Side-chain swaps in a minibinder against a pentapeptide repeat protein

The target was a pentapeptide repeat-containing protein from Bacillota.

Target sequence: MIRIESHIEPTILDISSLVGAKLDNLYLHRAILIGQNLQNASLIKTDLRGAELDSANLSNTDLSESSLIVAFIENANLSNARLVNARLIGACLNNANLEYADLTGADIGGTNFKGAKLFGAKLLCHRINEAIFEGTYFDEYTKWPQEFDPISKGAILVDKKQINK

Starting binder sequence: MSIEEMRERRKEQMERVRELLEEFPDESDRRLLKMLMQMLEQYERAEEQGASEETLQEIFEAYGDMMETMMKEIKERRERQ

The predicted pose of the binder on its target:
Amino acid sequence: MIRIESHIEPTILDISSLVGAKLDNLYLHRAILIGQNLQNASLIKTDLRGAELDSANLSNTDLSESSLIVAFIENANLSNARLVNARLIGACLNNANLEYADLTGADIGGTNFKGAKLFGAKLLCHRINEAIFEGTYFDEYTKWPQEFDPISKGAILVDKKQINK
Amino acid sequence: MSIEEMRERRKEQMERVRELLEEFPDESDRRLLKMLMQMLEQYERAEEQGASEETLQEIFEAYGDMMETMMKEIKERRERQ
């Protein structure tokens, strides 16, 4: 059994690990998941509003259609995560690893990406002009909406040729 | 709601939570206060970056939900003596 603590009430799951777990359609509002290993988990349509996910390993998760409104996701690993149609309004993704993450259709109004790594990520999402990209890193493989200029918003293009010659 | 009104309500929310946490200080309450201040800082940054009134309203309403549950959590925890 696993107990997920929350500022509201705990969630008890008849599972032995969060890794690869099926956590779809759960009420994890303000859940405390700091530093937890959730890699490969399915969190489709899960309510994670205000959840504490700082430093969590969320690599290869499916967070499609989840609510992460005002969630705390600083320093988290979201590499290869699916965030398709997720609600990230006001979420804090400072210094998060979003390499190859898919944010297609996500709502990122007011989302903070400062220090985040968007290498190869898909940012075909809603309200992108209202997100914070100052100090965010991206590369030539990052997919941006038509007519969005990340550099004008303070994002930093990283040239991989300068890393290893 | 105007941007000025949202700023004033944000200040009032912060002060209300601070008062609650200072009345019953323990380590869990300090963590909740830090989290609340982080949320309000994020709201300020979104506002500075030109977030729409709709976006700011959604963030503000989410803060209200979180503050309500924080106050309930604090009261329930402290009633266990």

Every structure described here, and every gain, loss or tie, was computed rather than measured.

The first design carried Q38K, in the binder's second helix, which boosted predicted affinity. Gln38 had rested on the target's Phe72 and hydrogen-bonded to its Glu74. Lysine kept the packing and formed a salt bridge with Glu74, and this charge pairing probably outweighed the loss of a hydrogen bond from binder Arg31 to target His7. The design became the incumbent.

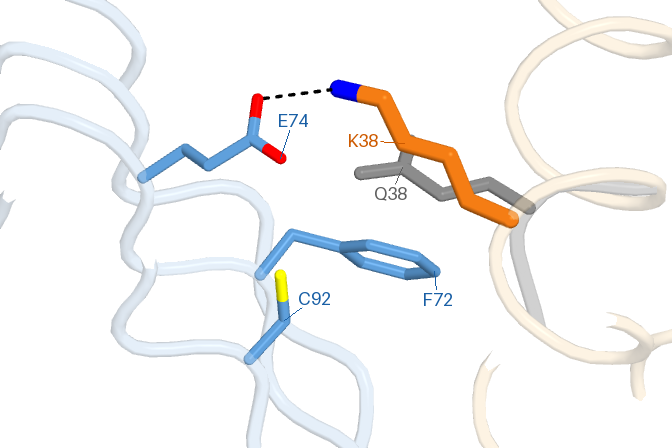
Q38K beside target Phe72, Glu74 and Cys92, with the old side chain in gray, the new one in orange and target residues in blue. Each close-up shows one of several predicted models, with close polar atoms joined by dashes; a bond that most other predictions lack is treated as absent in the text.

The consequence of R31M, A46S, A51Q and S52A was greatly weakened predicted binding. The binder could no longer be placed with confidence. Its Arg31, in the second helix, had formed a salt bridge with target Glu52, and its loop residue Ser52 had hydrogen-bonded to target Glu130, whereas the alanines had only grazed the surface. Removing those polar side chains was a plausible cause, although no swap was isolated.

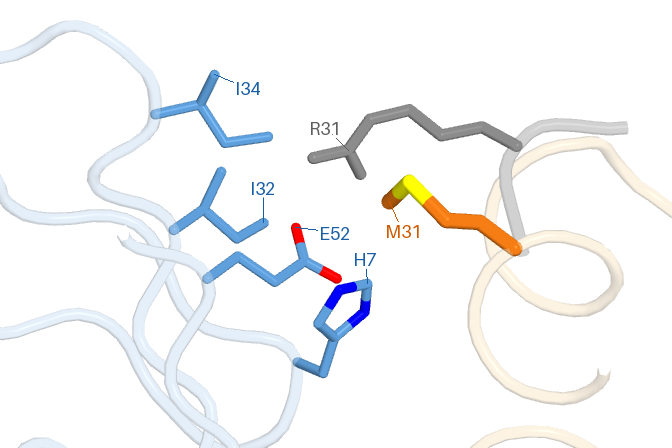
R31M beside target His7, Ile32, Ile34 and Glu52.

Set against the incumbent, M39N, R45N and E73L produced a tie in predicted binding. In the second helix, Asn39 retained methionine's packing on target Phe72 and added a hydrogen bond to target Arg30. Position 45 remained marginal, and position 73, in the third helix, made no lasting contact. Binder Gln42 left target Asn112 for Phe72 and the Gly90 backbone, so gains and losses may have cancelled. The swaps were not kept.

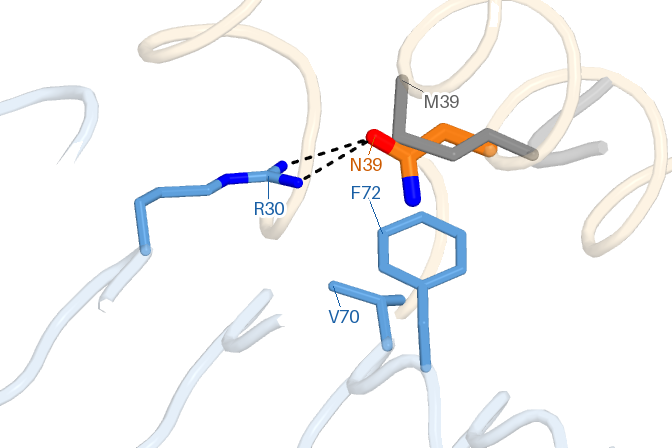
M39N beside target Arg30, Val70 and Phe72.

For modelled binding, Q42F in the second helix was detrimental. Gln42 had hydrogen-bonded to the target's Asn112 and to its backbone at Ala91 and Gly110. Phenylalanine could make none of these bonds and settled against target Cys92, apparently too little compensation in this setting. The incumbent stood.

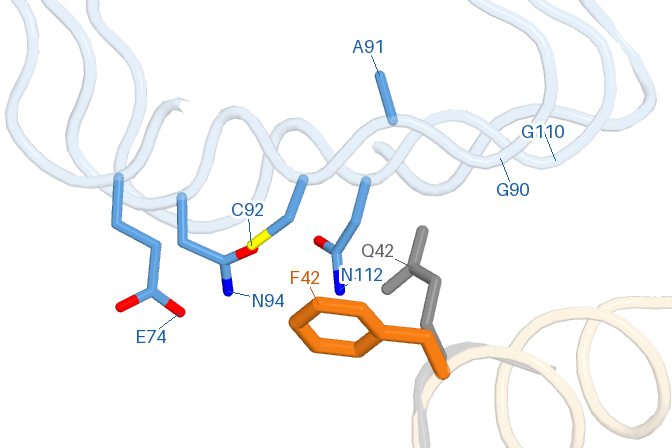
Q42F beside target Glu74, Gly90, Ala91, Cys92, Asn94, Gly110 and Asn112.

The outcome of L32F, Q42F and T69E together was a predicted gain in binding. In the second helix, Leu32 had only brushed target His7, but the larger Phe32 lay against the target's His7, Arg30, Glu52 and Phe72. In the third, Glu69 turned threonine's faint contact with target Arg30 into a salt bridge, and also packed against and hydrogen-bonded to target His29. Phe42 now lay on target Asn112 and Ile132. Since Q42F alone had lost, its partners probably supplied the gain or helped seat the ring. All three swaps entered the incumbent.

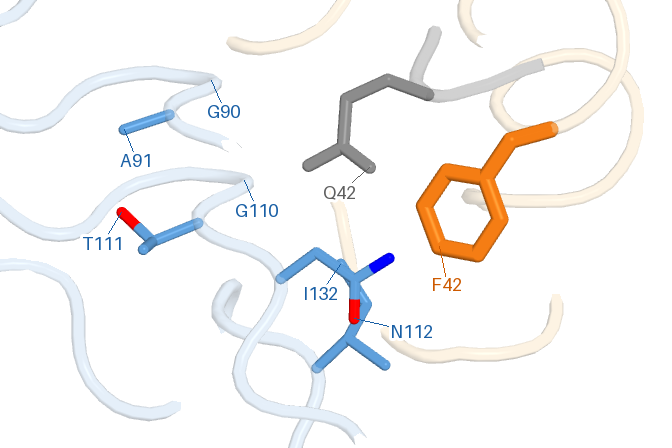
Q42F beside target Gly90, Ala91, Gly110, Thr111, Asn112 and Ile132.

The combination of L36Y, Y63W and M70F brought a steep decline in predicted affinity. In the third helix, Trp63 extended tyrosine's packing from target Val70 to Phe72, while position 70 still only skimmed target Arg30. In the second, Tyr36 lost leucine's light contact with target Phe72. Binder Phe32 also withdrew from target His7 and Glu52, suggesting that the added bulk disturbed the fit. The design was discarded.

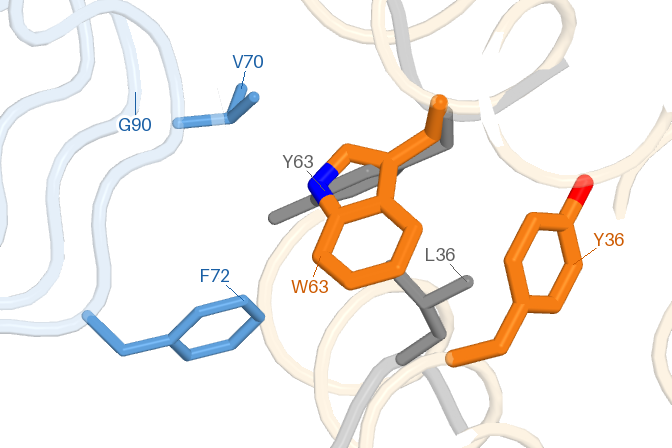
Y63W and L36Y beside target Val70, Phe72 and Gly90.

The R45N swap alone severely compromised predicted affinity. Arg45, in the second helix, had no persistent target contact, and asparagine merely grazed target Asn112 and Ile132. Further away, binder Asp29, Arg31 and Phe32 lost their respective contacts with target His7, Ile34 and Glu52. The local contacts did not explain this rejection, and the same swap had been tolerated in the earlier tie.

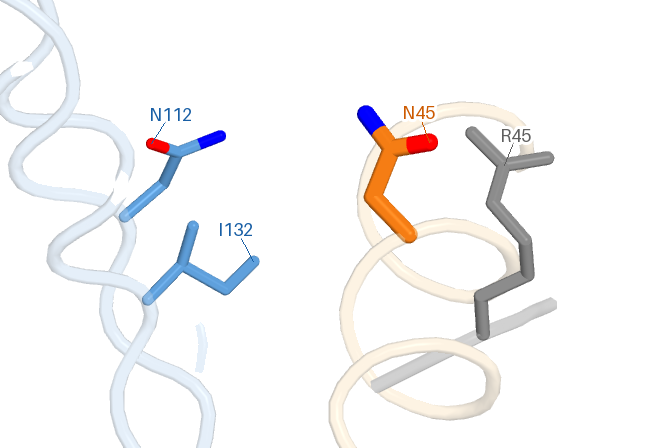
R45N beside target Asn112 and Ile132, with the old binder laid onto the new pose.

The consequence of Q49H, in the second helix, was much weaker modelled binding. Histidine preserved glutamine's packing on target Ile132 and added a hydrogen bond to target Glu134, which gave no local reason for a loss. Binder Asp29 and Arg31 again parted from target His7 and Ile34, and Phe32 left target Arg30, so the cost may have arisen at that distant end. The incumbent was retained.

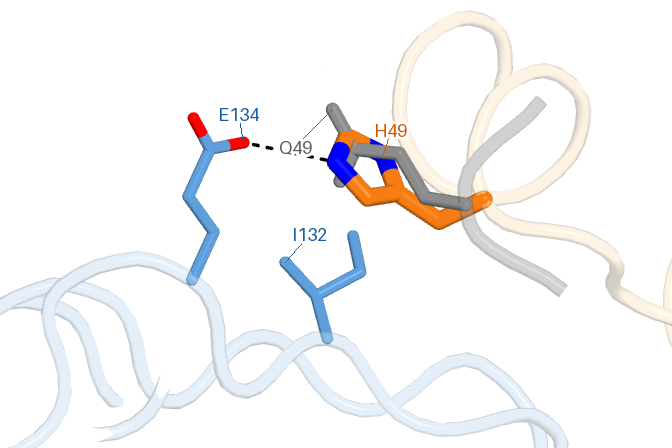
Q49H beside target Ile132 and Glu134.

When M39N alone was compared with the incumbent, the predicted advantage went to the incumbent. Met39 had packed against target Phe72 and Cys92, which the shorter, polar asparagine scarcely reached. In the earlier tie, Asn39 had kept its packing and bonded to target Arg30, and the absence of both may explain the difference.

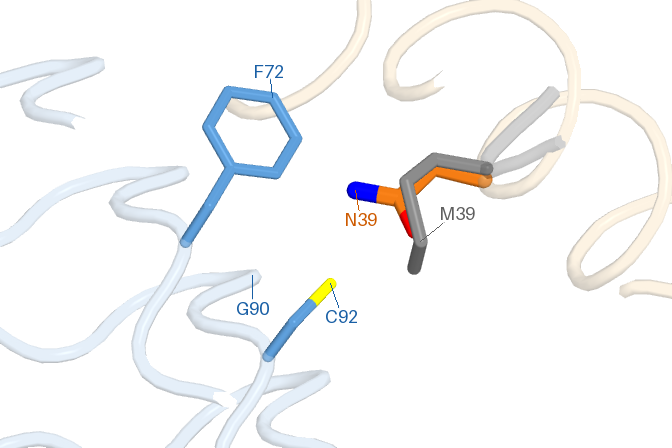
M39N beside target Phe72, Gly90 and Cys92.

For predicted binding, L36I, E58V and Y63F were strongly detrimental. In the third helix, Val58 exchanged glutamate's salt bridge with target Arg127 for packing on target Ile69 and Ile89, although binder Glu54 took over the bridge. Phe63 stayed on target Val70, while Ile36 lost touch with the target. Binder Asp29 and Phe32 also released target His7 and Glu52, respectively. No single swap could be blamed, and none was kept.

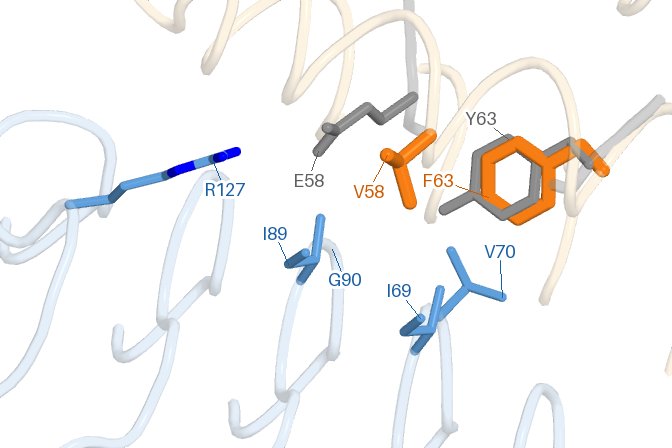
E58V and Y63F beside target Ile69, Val70, Ile89, Gly90 and Arg127.

The outcome of D29E, R31L, A51Y and E58S was a large predicted loss of binding. Glu29 dropped aspartate's hydrogen bond to target His7, and Leu31 packed on target His7 and Glu52 without arginine's salt bridge. Ser58 reduced the bridge with target Arg127 to a hydrogen bond, while Tyr51 in the loop gained packing on target Glu130. The binder shifted, and its Phe32 lost much of its seat. New packing seemed a poor substitute for the charge pairs, and the incumbent stood.

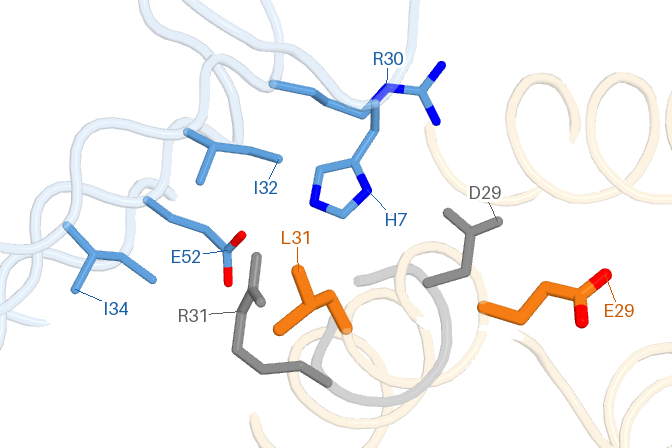
R31L and D29E beside target His7, Arg30, Ile32, Ile34 and Glu52.

With E69D, predicted affinity declined from that of the incumbent, which was retained. Aspartate has the same charge as glutamate but is one methylene shorter, and it made only glancing contact with target Ile8, His29 and Arg30. The salt bridge and hydrogen bond disappeared, implying that this site required reach as well as charge.

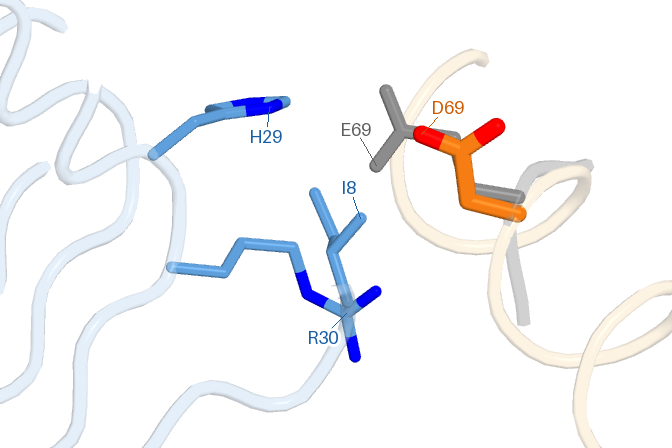
E69D beside target Ile8, His29 and Arg30.

The D29H, R31K and M66S swaps sharply compromised predicted affinity. His29 and Lys31 made no lasting contacts, so the bonds to target His7 and Glu52 vanished even though lysine preserved the positive charge. In the third helix, Met66 had covered target His29, Arg30 and Val70, whereas the small serine only brushed Arg30. Any of these losses could have contributed, and the design was dropped.

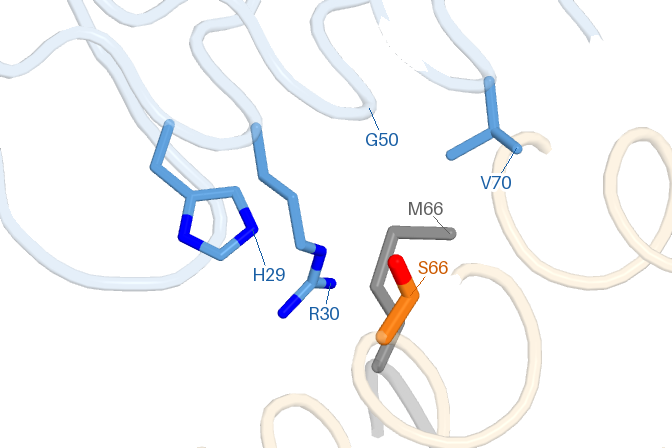
M66S beside target His29, Arg30, Gly50 and Val70.

The consequence of M35Q, E58P and Y63N was far weaker predicted binding. In the second helix, Gln35 kept methionine's contact with target Phe72, traded Glu52 for Val70 and bonded to the target's Gly90 backbone. Pro58 abandoned target Arg127, and Asn63 left target Val70. Proline lacks a backbone amide hydrogen and may also have distorted the third helix. The binder moved, its Arg31 exchanging target Glu52 for Asp54, and the swaps were rejected.

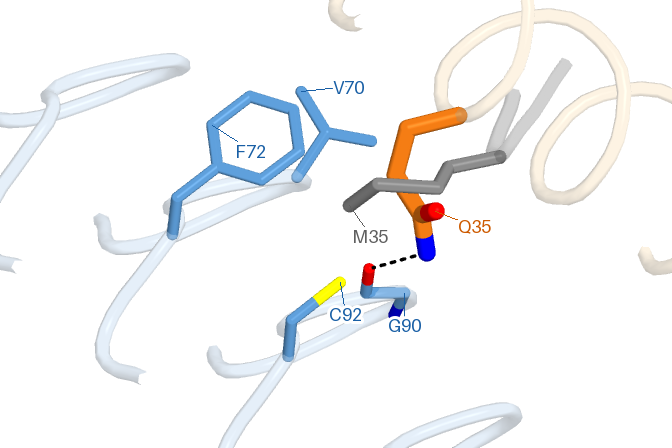
M35Q beside target Val70, Phe72, Gly90 and Cys92, with the old binder laid onto the new pose.

Between the incumbent and a design with M14L, M35A, Q49H and Y63I, the predicted advantage went to the new design. Position 14, in the first helix, stayed clear of the target. Ala35 kept target Phe72 but gave up Glu52, His49 packed on target Ile132 as glutamine had, and Ile63 only grazed target Val70, onto which binder Met39 moved from Cys92. Smaller side chains may have eased the fit, but the contacts did not clearly explain the gain, and Q49H alone had fared badly. All four swaps were kept.

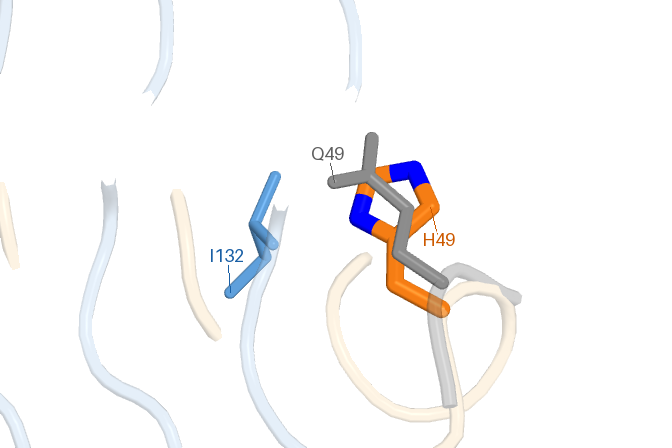
Q49H beside target Ile132.

This design was the best overall, with a confidently modelled interface and far better predicted binding than the start. It carried M14L, L32F, M35A, Q38K, Q42F, Q49H, Y63I and T69E.

Final binder sequence: MSIEEMRERRKEQLERVRELLEEFPDESDRRFLKALMKMLEFYERAEEHGASEETLQEIFEAIGDMMEEMMKEIKERRERQ

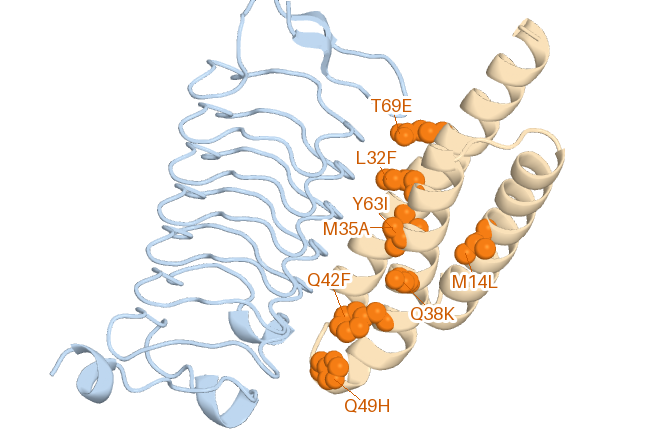
The whole final complex, with the target in pale blue, the binder in pale orange and side chains that differ from the start as orange spheres.

The predictions favored nonpolar packing on the target's Phe72 and Val70, shared among binder Phe32, Ala35, Leu36, Met39 and Met66. Around it they favored charged side chains of sufficient reach: binder Arg31 for target Glu52, Glu58 for Arg127, and Glu69, joined by Glu73, for Arg30. Lysine at binder position 38 helped early, although its bridge to target Glu74 was not among the final contacts. At the far end, binder Ser52 and Thr55 offered hydrogen bonds to target Glu130, and Tyr43 to the Gly110 backbone. Binder Phe42 and His49 covered target Ile132, but each succeeded only alongside other swaps.

The predictions disfavored shortening binder Glu69 and, in the later setting, placing asparagine at position 39 or 45. They also went against combinations that replaced binder Arg31, Glu58 or Met66, or that added aromatic bulk at positions 36, 63 and 70 together. Many losing designs loosened the binder's hold around target His7 and Glu52, even from a distance, so a new local contact was best judged together with its effect on that region.